# Design review of a nanobody against a Bacillales DNA-binding protein

The starting design was a nanobody (VHH) modelled against a DNA-binding protein from Bacillales, possibly a single domain of it. All structures and binding effects described here were computed, not measured.

Target sequence: MYPLGSENNPIMIKVRTRAQAEKIATICNEYDFYYIISLELNEDLTDLKKAIKGRTRPIDIYDTCACNSGKKYKFCCVNKEIELNI

Starting design: EVQLVESGGGVVQPGGSLRLSCAASGFTVRDYYLYWYRQAAGIERELIASIKIDGTTDYVDSVKGRFTISRDNSENTMYLQMNSLRAEDTGLYYCAATESNLFIKGRRMVLYWGQGTLVTVSS

Backbone model:
Amino acid sequence: MYPLGSENNPIMIKVRTRAQAEKIATICNEYDFYYIISLELNEDLTDLKKAIKGRTRPIDIYDTCACNSGKKYKFCCVNKEIELNI
Amino acid sequence: EVQLVESGGGVVQPGGSLRLSCAASGFTVRDYYLYWYRQAAGIERELIASIKIDGTTDYVDSVKGRFTISRDNSENTMYLQMNSLRAEDTGLYYCAATESNLFIKGRRMVLYWGQGTLVTVSS
């Protein structure tokens, strides 16, 4: 199985407006993700959030979290939802 | 040249009905994804109804059961039947169309818009 966001496993994303699609495409390009964004009524950012979390998760979940809380990642952000401001 | 022209907007009382039309030229409505958006003052346009090429329709929850999107391939026109209108339905209504509803890296999605038709629901 190819990694999510790779050329052979693009991230499938649903948004409601072209402006949202452009913002999401910019985000995906910053992570060098492959993606297919569709314009639909049912917004779906689930796979994108998973892919971002996979890229930002430390190798050791006991490493200090990047959120500046002072806590280890496991005790701070391991279950935290990714927020996208679209 | 692709053009979309909305008509049918107006002033109605709460509980009333309107039928919006979106006449298309430069493409065949059967071959395109078709949308209705609305925009209230001070708010971004919101997608409220869609009809896919295969005829599948979808609606935002706030209009389900009250609004019906449809198309007439012989007239090359899309419609929005709006029943049980409420004050919060007031706004500019835009039709939109695209050949592909997909945005893919390296390819721009082209979304065509009409000019908008005003719907005012007031007592």

Residues are numbered sequentially along each chain, not by an antibody scheme. The binder's CDR3 lay along the target strand running from Tyr34 to Glu40. Binder Phe103 paired its backbone with target Ile37 and reached the helix bearing Ala21, Glu22 and Ala25. Binder Leu102 and Ile104 rested on target Ile36, while binder Tyr35, Met109 and Leu111 gathered around target Leu39. Salt bridges joined binder Lys52 to target Glu40 and binder Lys105 to target Asp32.

Step 1. In the Asn101Val, Phe103Trp and Leu111Trp variant, the predicted interaction with the target was weakened. No reliable pose emerged. Two tryptophans may have been too bulky for the sites by the target helix and Leu39, and valine could not hydrogen-bond through its side chain as asparagine could. The starting design remained the incumbent.

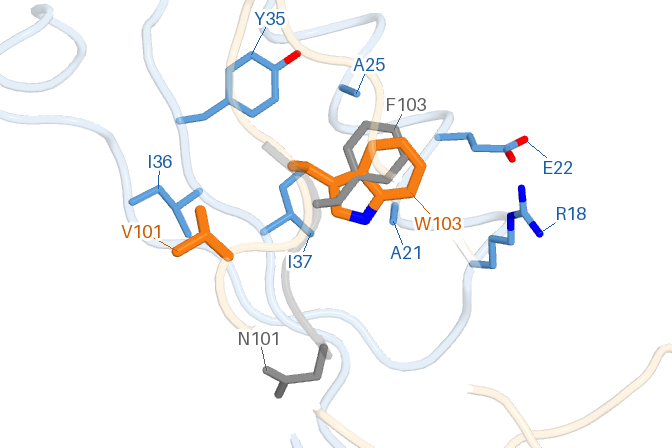
Phe103Trp and Asn101Val, with old side chains in gray, new ones in orange, and target residues including Ala21, Glu22 and Ile37 in blue. Here and below, any dashes link polar atoms that lie close in one sampled model; the discussion ignores those that don't recur across predictions.

Step 2. With Leu102Ala and Phe103Val, predicted affinity diminished versus the incumbent. The variant could not be placed with confidence. Both edits shortened hydrophobic side chains, which probably left target Ile36, Ser38 and the helix less well covered. Neither was kept.

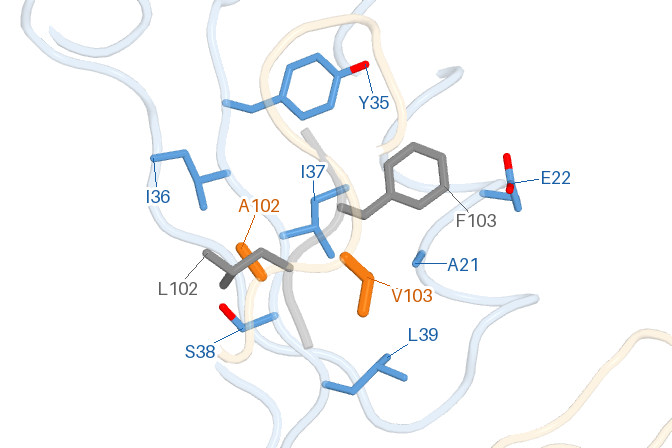
Phe103Val and Leu102Ala beside target Ala21, Ile36, Ile37 and Ser38.

Step 3. The Phe103Leu and Val110Glu mutant was classed as affinity-enhancing in the prediction. Binder Leu103 kept the backbone bond to target Ile37 and the packing against Ala21 and Ile37, but gave up the ring's contacts with target Glu22, Ala25 and Tyr35. Binder Glu110 grazed target Arg18, whereas valine had made no lasting contact. A better aliphatic fit or a favorable charge could have been responsible. Both edits were carried forward.

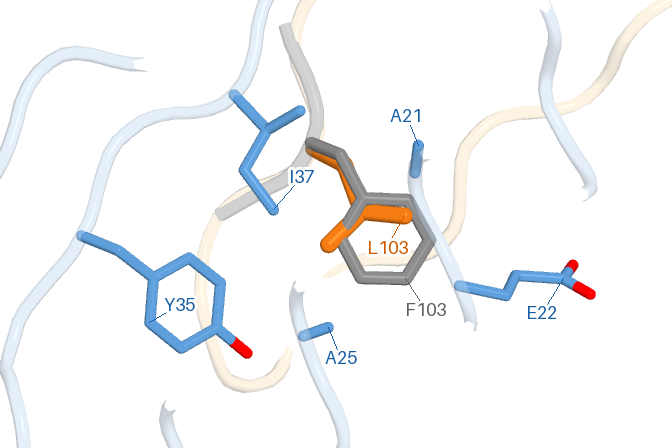
Phe103Leu among target Ala21, Glu22, Ala25, Tyr35 and Ile37.

Step 4. In the Tyr59Val, Asn101Phe and Leu102Ile variant, the modelled interaction was strengthened. Binder position 101 traded hydrogen bonds to target Leu39 for packing against Ile36. Binder position 102 moved from target Ile36 and Ser38 to Arg18, Ile37 and Leu39, adding a backbone bond to Ile37. This suggested that the loop had settled differently along the strand, an arrangement that strand-favoring isoleucine could suit. Binder position 59 still only brushed target Leu41. Elsewhere, binder Ser100 gained a backbone hydrogen bond to target Ser38, binder Leu47 and Lys52 picked up packing and a salt bridge, respectively, with target Glu40, and binder Met109 left target Leu39. All three edits entered the incumbent.

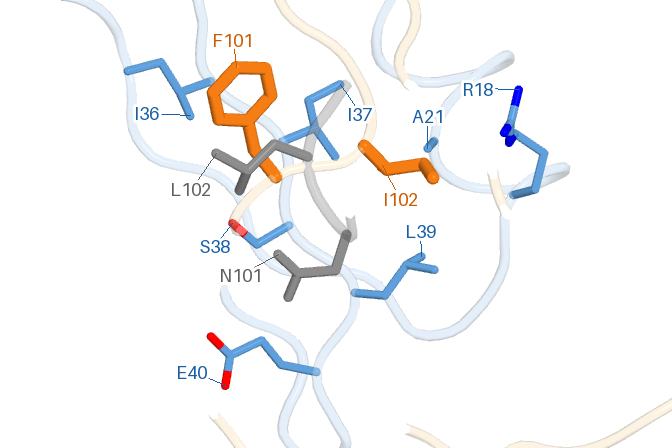
Leu102Ile and Asn101Phe with target Arg18 and the stretch from Ile36 to Glu40.

Step 5. With Ile104Phe, Arg108Glu and Glu110Tyr, computed affinity fell far below the incumbent's, and no dependable pose was found. Binder Arg108 had lain against the like-charged target Arg18 but also formed a salt bridge with Glu22, so reversing its charge may have exchanged one repulsion for another. The new rings, replacing residues near target Ile36 and Arg18, may also have fitted poorly. The edits were dropped.

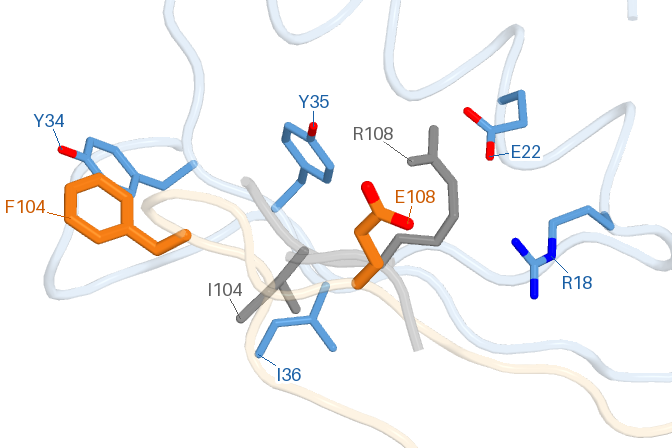
Ile104Phe and Arg108Glu, laid onto the earlier design's pose, near target Arg18, Glu22 and Ile36.

Step 6. The Phe101Leu, Ile102Tyr and Leu103Val mutant was predicted to be strongly affinity-reducing. Its placement was uncertain. The replaced residues had covered target Ile36, Ile37, Leu39 and the adjacent helix, and tyrosine may have crowded that surface while valine fell short of Ala21. The incumbent stood.

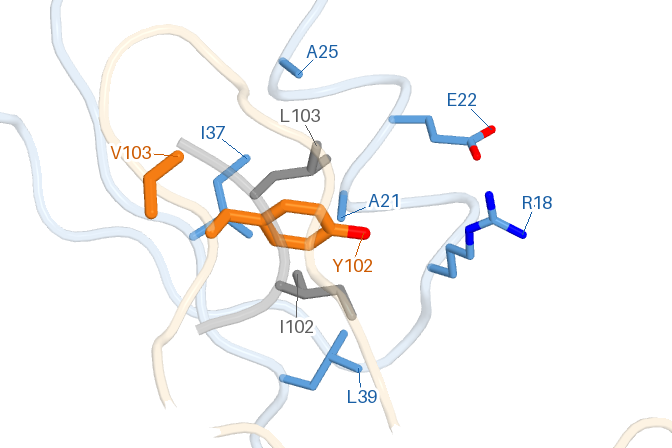
Ile102Tyr and Leu103Val near target Arg18, Ala21, Ile37 and Leu39.

Step 7. In the Ile104Ser and Lys105Arg variant, the predicted interaction was greatly weakened, with no convincing pose. Binder Ile104 had rested on target Ile36, and binder Lys105 had paired with target Asp32 while lying across Tyr34 and Tyr35. Since arginine kept the charge, lost hydrophobic surface was a possible cause, but the two edits were not separated. The incumbent was unchanged.

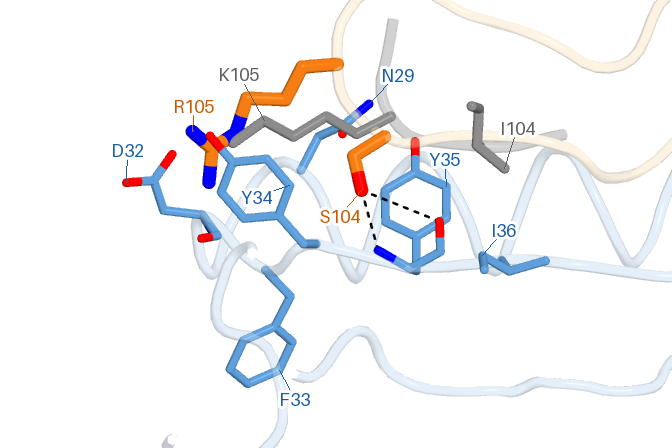
Lys105Arg and Ile104Ser beside target Asp32, Tyr34, Tyr35 and Ile36.

Step 8. With Val59Tyr, Glu99Ser and Phe101Ser, expected affinity diminished sharply versus the incumbent. The complex could not be modelled reliably. Binder Val59 had scarcely reached target Leu41 and binder Glu99 had no stable contact, so removing the ring from target Ile36 was the most direct explanation, though an effect on loop shape remained possible. None was kept.

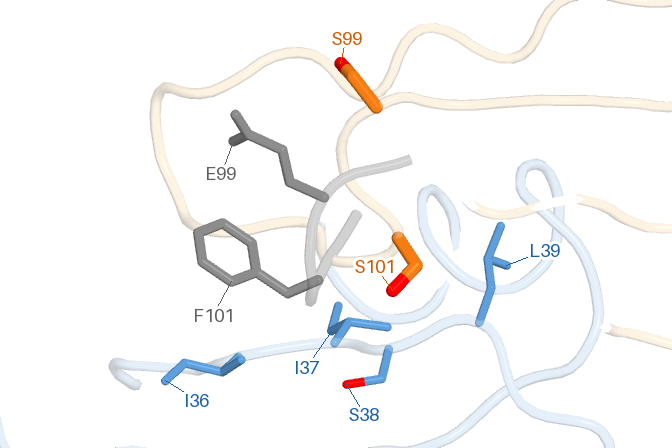
Phe101Ser and Glu99Ser with target Ile36, Ile37, Ser38 and Leu39.

Step 9. For the Ile104Val and Met109Asp mutant, the computed classification was affinity-reducing. Binder Val104 still met target Ile36, and binder Asp109 retained the backbone hydrogen bond to target Arg18. Binder Phe101 gained packing with target Ser38, and binder Lys105 a backbone bond with target Tyr35. Against that, binder Ser100 lost its bond to target Ser38, and binder Leu111 left target Arg18. These mixed changes did not clearly explain the result. The incumbent stayed.

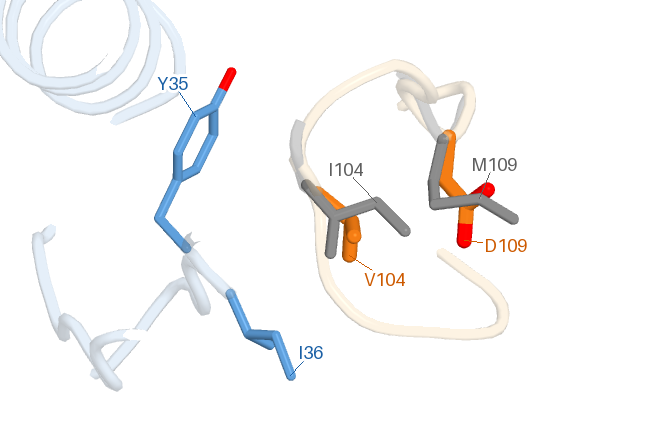
Ile104Val and Met109Asp shown with target Tyr35 and Ile36.

Step 10. In the Ile102Val, Leu103Tyr and Lys105Val variant, the modelled interaction was much weakened, and the pose was unresolved. The edits removed the charge that had paired with target Asp32, trimmed a side chain next to target Leu39, and introduced a large polar ring where leucine had met the helix. Any of these could have contributed, and all were discarded.

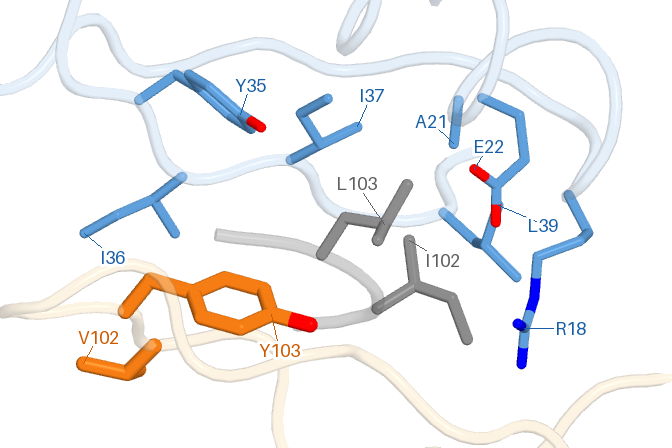
Leu103Tyr and Ile102Val, overlaid on the earlier design's pose, with target Ala21, Glu22, Ile37 and Leu39.

Step 11. With Ser100Lys and Lys105Met, predicted affinity dropped steeply from the incumbent's. No trustworthy pose resulted. Methionine could in principle lie on target Tyr34 and Tyr35 as lysine had, but could not form the salt bridge to Asp32. A long lysine at binder position 100 may also have disturbed the backbone bond to target Ser38. Neither edit was retained.

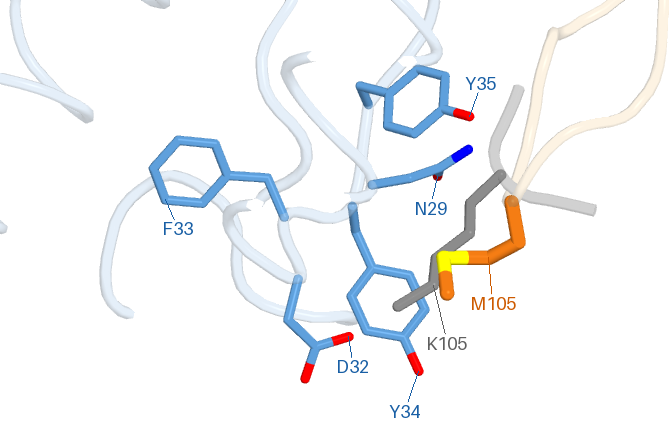
Lys105Met near target Asp32, Tyr34 and Tyr35.

Step 12. The Tyr35Glu and Leu111Ile mutant was computed to be strongly affinity-reducing, and had no well-defined pose. Binder Tyr35 had both packed against target Leu39 and hydrogen-bonded to its backbone, while binder Leu111 had touched target Arg18 and Leu39. A carboxylate probably suited this hydrophobic patch poorly, and isoleucine's different branching may have added to the cost. The incumbent held.

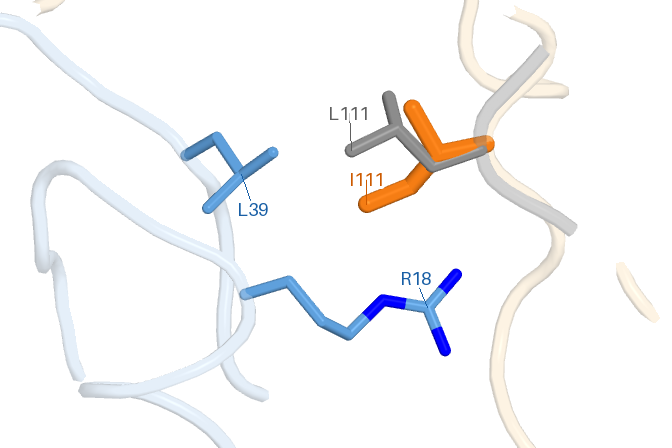
Leu111Ile, placed on the earlier design's pose, beside target Arg18 and Leu39.

Step 13. In the Ile104Ser, Lys105Arg and Gly106Asp variant, the predicted interaction was strengthened. Binder Ser104 still touched target Ile36. Binder Arg105 kept the salt bridge to target Asp32 and the packing against Tyr34 and Tyr35, adding a hydrogen bond to the Asp32 backbone and a backbone pairing with target Tyr35. Binder Leu111 lost contact with target Arg18. Only Gly106Asp distinguished this variant from that of step 7, so it made the difference in this background, although neither glycine nor aspartate made a stable target contact. Replacing a flexible glycine may have steadied the loop. All three edits were carried forward.

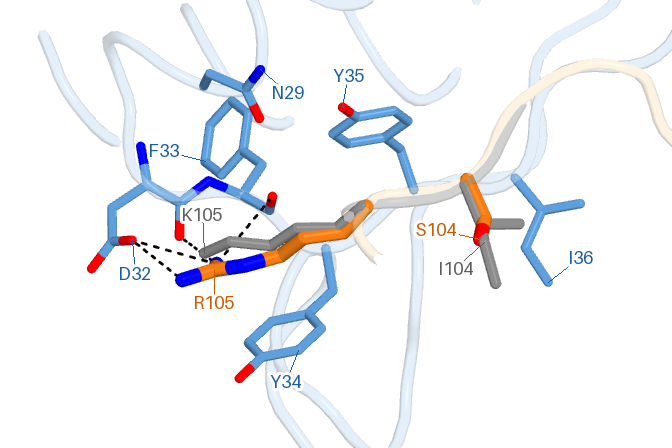
Lys105Arg and Ile104Ser with target Asp32, Phe33, Tyr34, Tyr35 and Ile36.

Step 14. With Tyr35Arg, Phe101Gly and Leu111Gly, modelled affinity diminished greatly versus the incumbent. The binder adopted a different pose. Its Arg35 only skimmed target Glu7 and Asn8, its Gly101 had no lasting contact, and its Gly111 just reached target Ile36. Losing the side chains that had gripped target Leu39 and Ile36 probably undid the earlier arrangement. The edits were dropped.

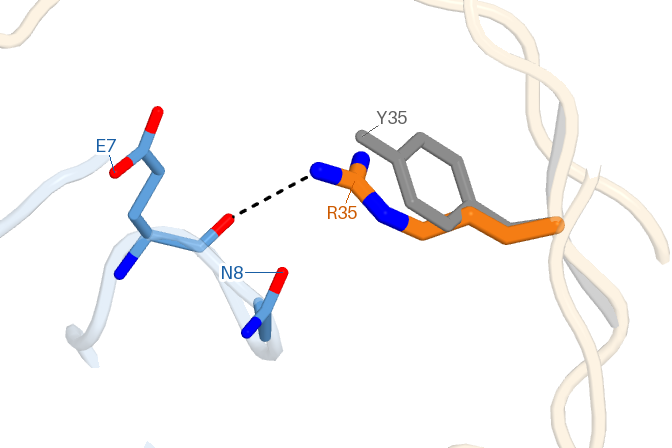
Tyr35Arg near target Glu7 and Asn8, with the old binder laid onto the new pose.

Step 15. For the Phe101Val and Ile102Pro mutant, the predicted classification was strongly affinity-reducing. The binder could not be positioned reliably. Proline lacks an amide hydrogen and fits strands poorly, so it may have broken the backbone pairing with target Ile37, while valine offered target Ile36 less surface than the ring had. Neither was kept.

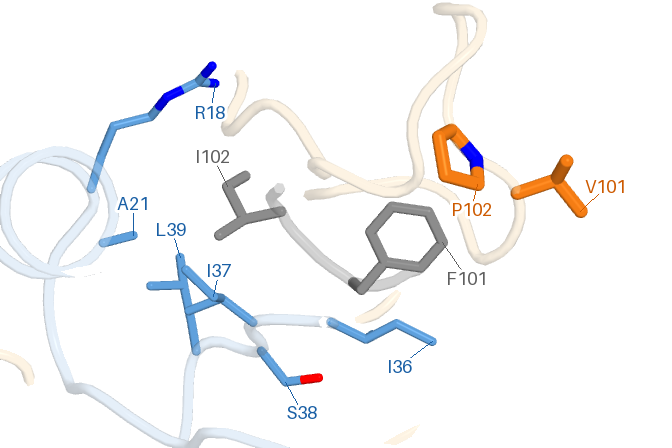
Ile102Pro and Phe101Val, superimposed on the earlier design's pose, along target Ile36 to Leu39.

Step 16. In the Ser50Val, Ser104Val and Arg108Val variant, the computed interaction was greatly weakened, again without a reliable pose. Binder Ser50 had only grazed target Leu41, and binder Ser104 had touched target Ile36. Losing the salt bridge from binder Arg108 to target Glu22 was a plausible cause, consistent with step 5, though neither step isolated it. The incumbent was retained.

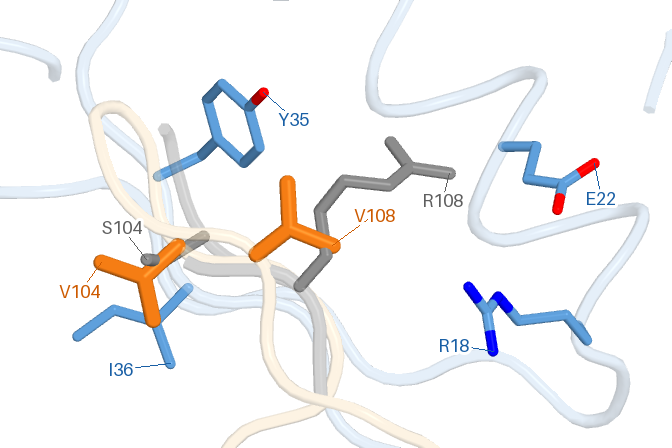
Ser104Val and Arg108Val with target Arg18, Glu22, Tyr35 and Ile36.

The best design was that of step 13, carrying Tyr59Val, Asn101Phe, Leu102Ile, Phe103Leu, Ile104Ser, Lys105Arg, Gly106Asp and Val110Glu. Its predicted binding was far better than the starting design's, and its interface was modelled with moderate confidence.

Final design: EVQLVESGGGVVQPGGSLRLSCAASGFTVRDYYLYWYRQAAGIERELIASIKIDGTTDVVDSVKGRFTISRDNSENTMYLQMNSLRAEDTGLYYCAATESFILSRDRRMELYWGQGTLVTVSS

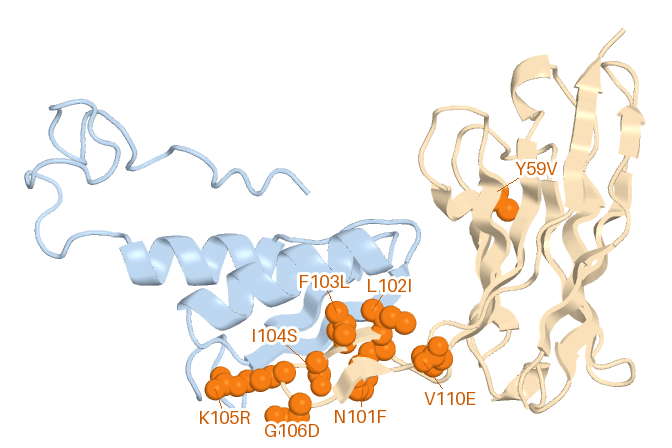
The whole final complex, with the target in pale blue, the binder in pale orange, and side chains that differ from the start as orange spheres.

Against this target, the predictions favored a CDR3 that paired its backbone with target Tyr35 and Ile37. On the binder, they favored an aromatic ring at 101 over target Ile36, medium aliphatic side chains at 102 and 103 between strand and helix, and long positive side chains at 105 and 108 for target Asp32 and Glu22. Serine at 104 with arginine at 105 was favored only alongside aspartate at 106. Binder Tyr35 and Leu111 covered target Leu39, and binder Lys52 paired with target Glu40. Because edits came in groups, the cautions for single positions were tentative: the predictions disfavored variants that shrank binder Phe101, put proline or tyrosine at 102, put valine, tyrosine or tryptophan at 103, removed the positive charge at 105 or 108, or replaced binder Tyr35 with a charged residue.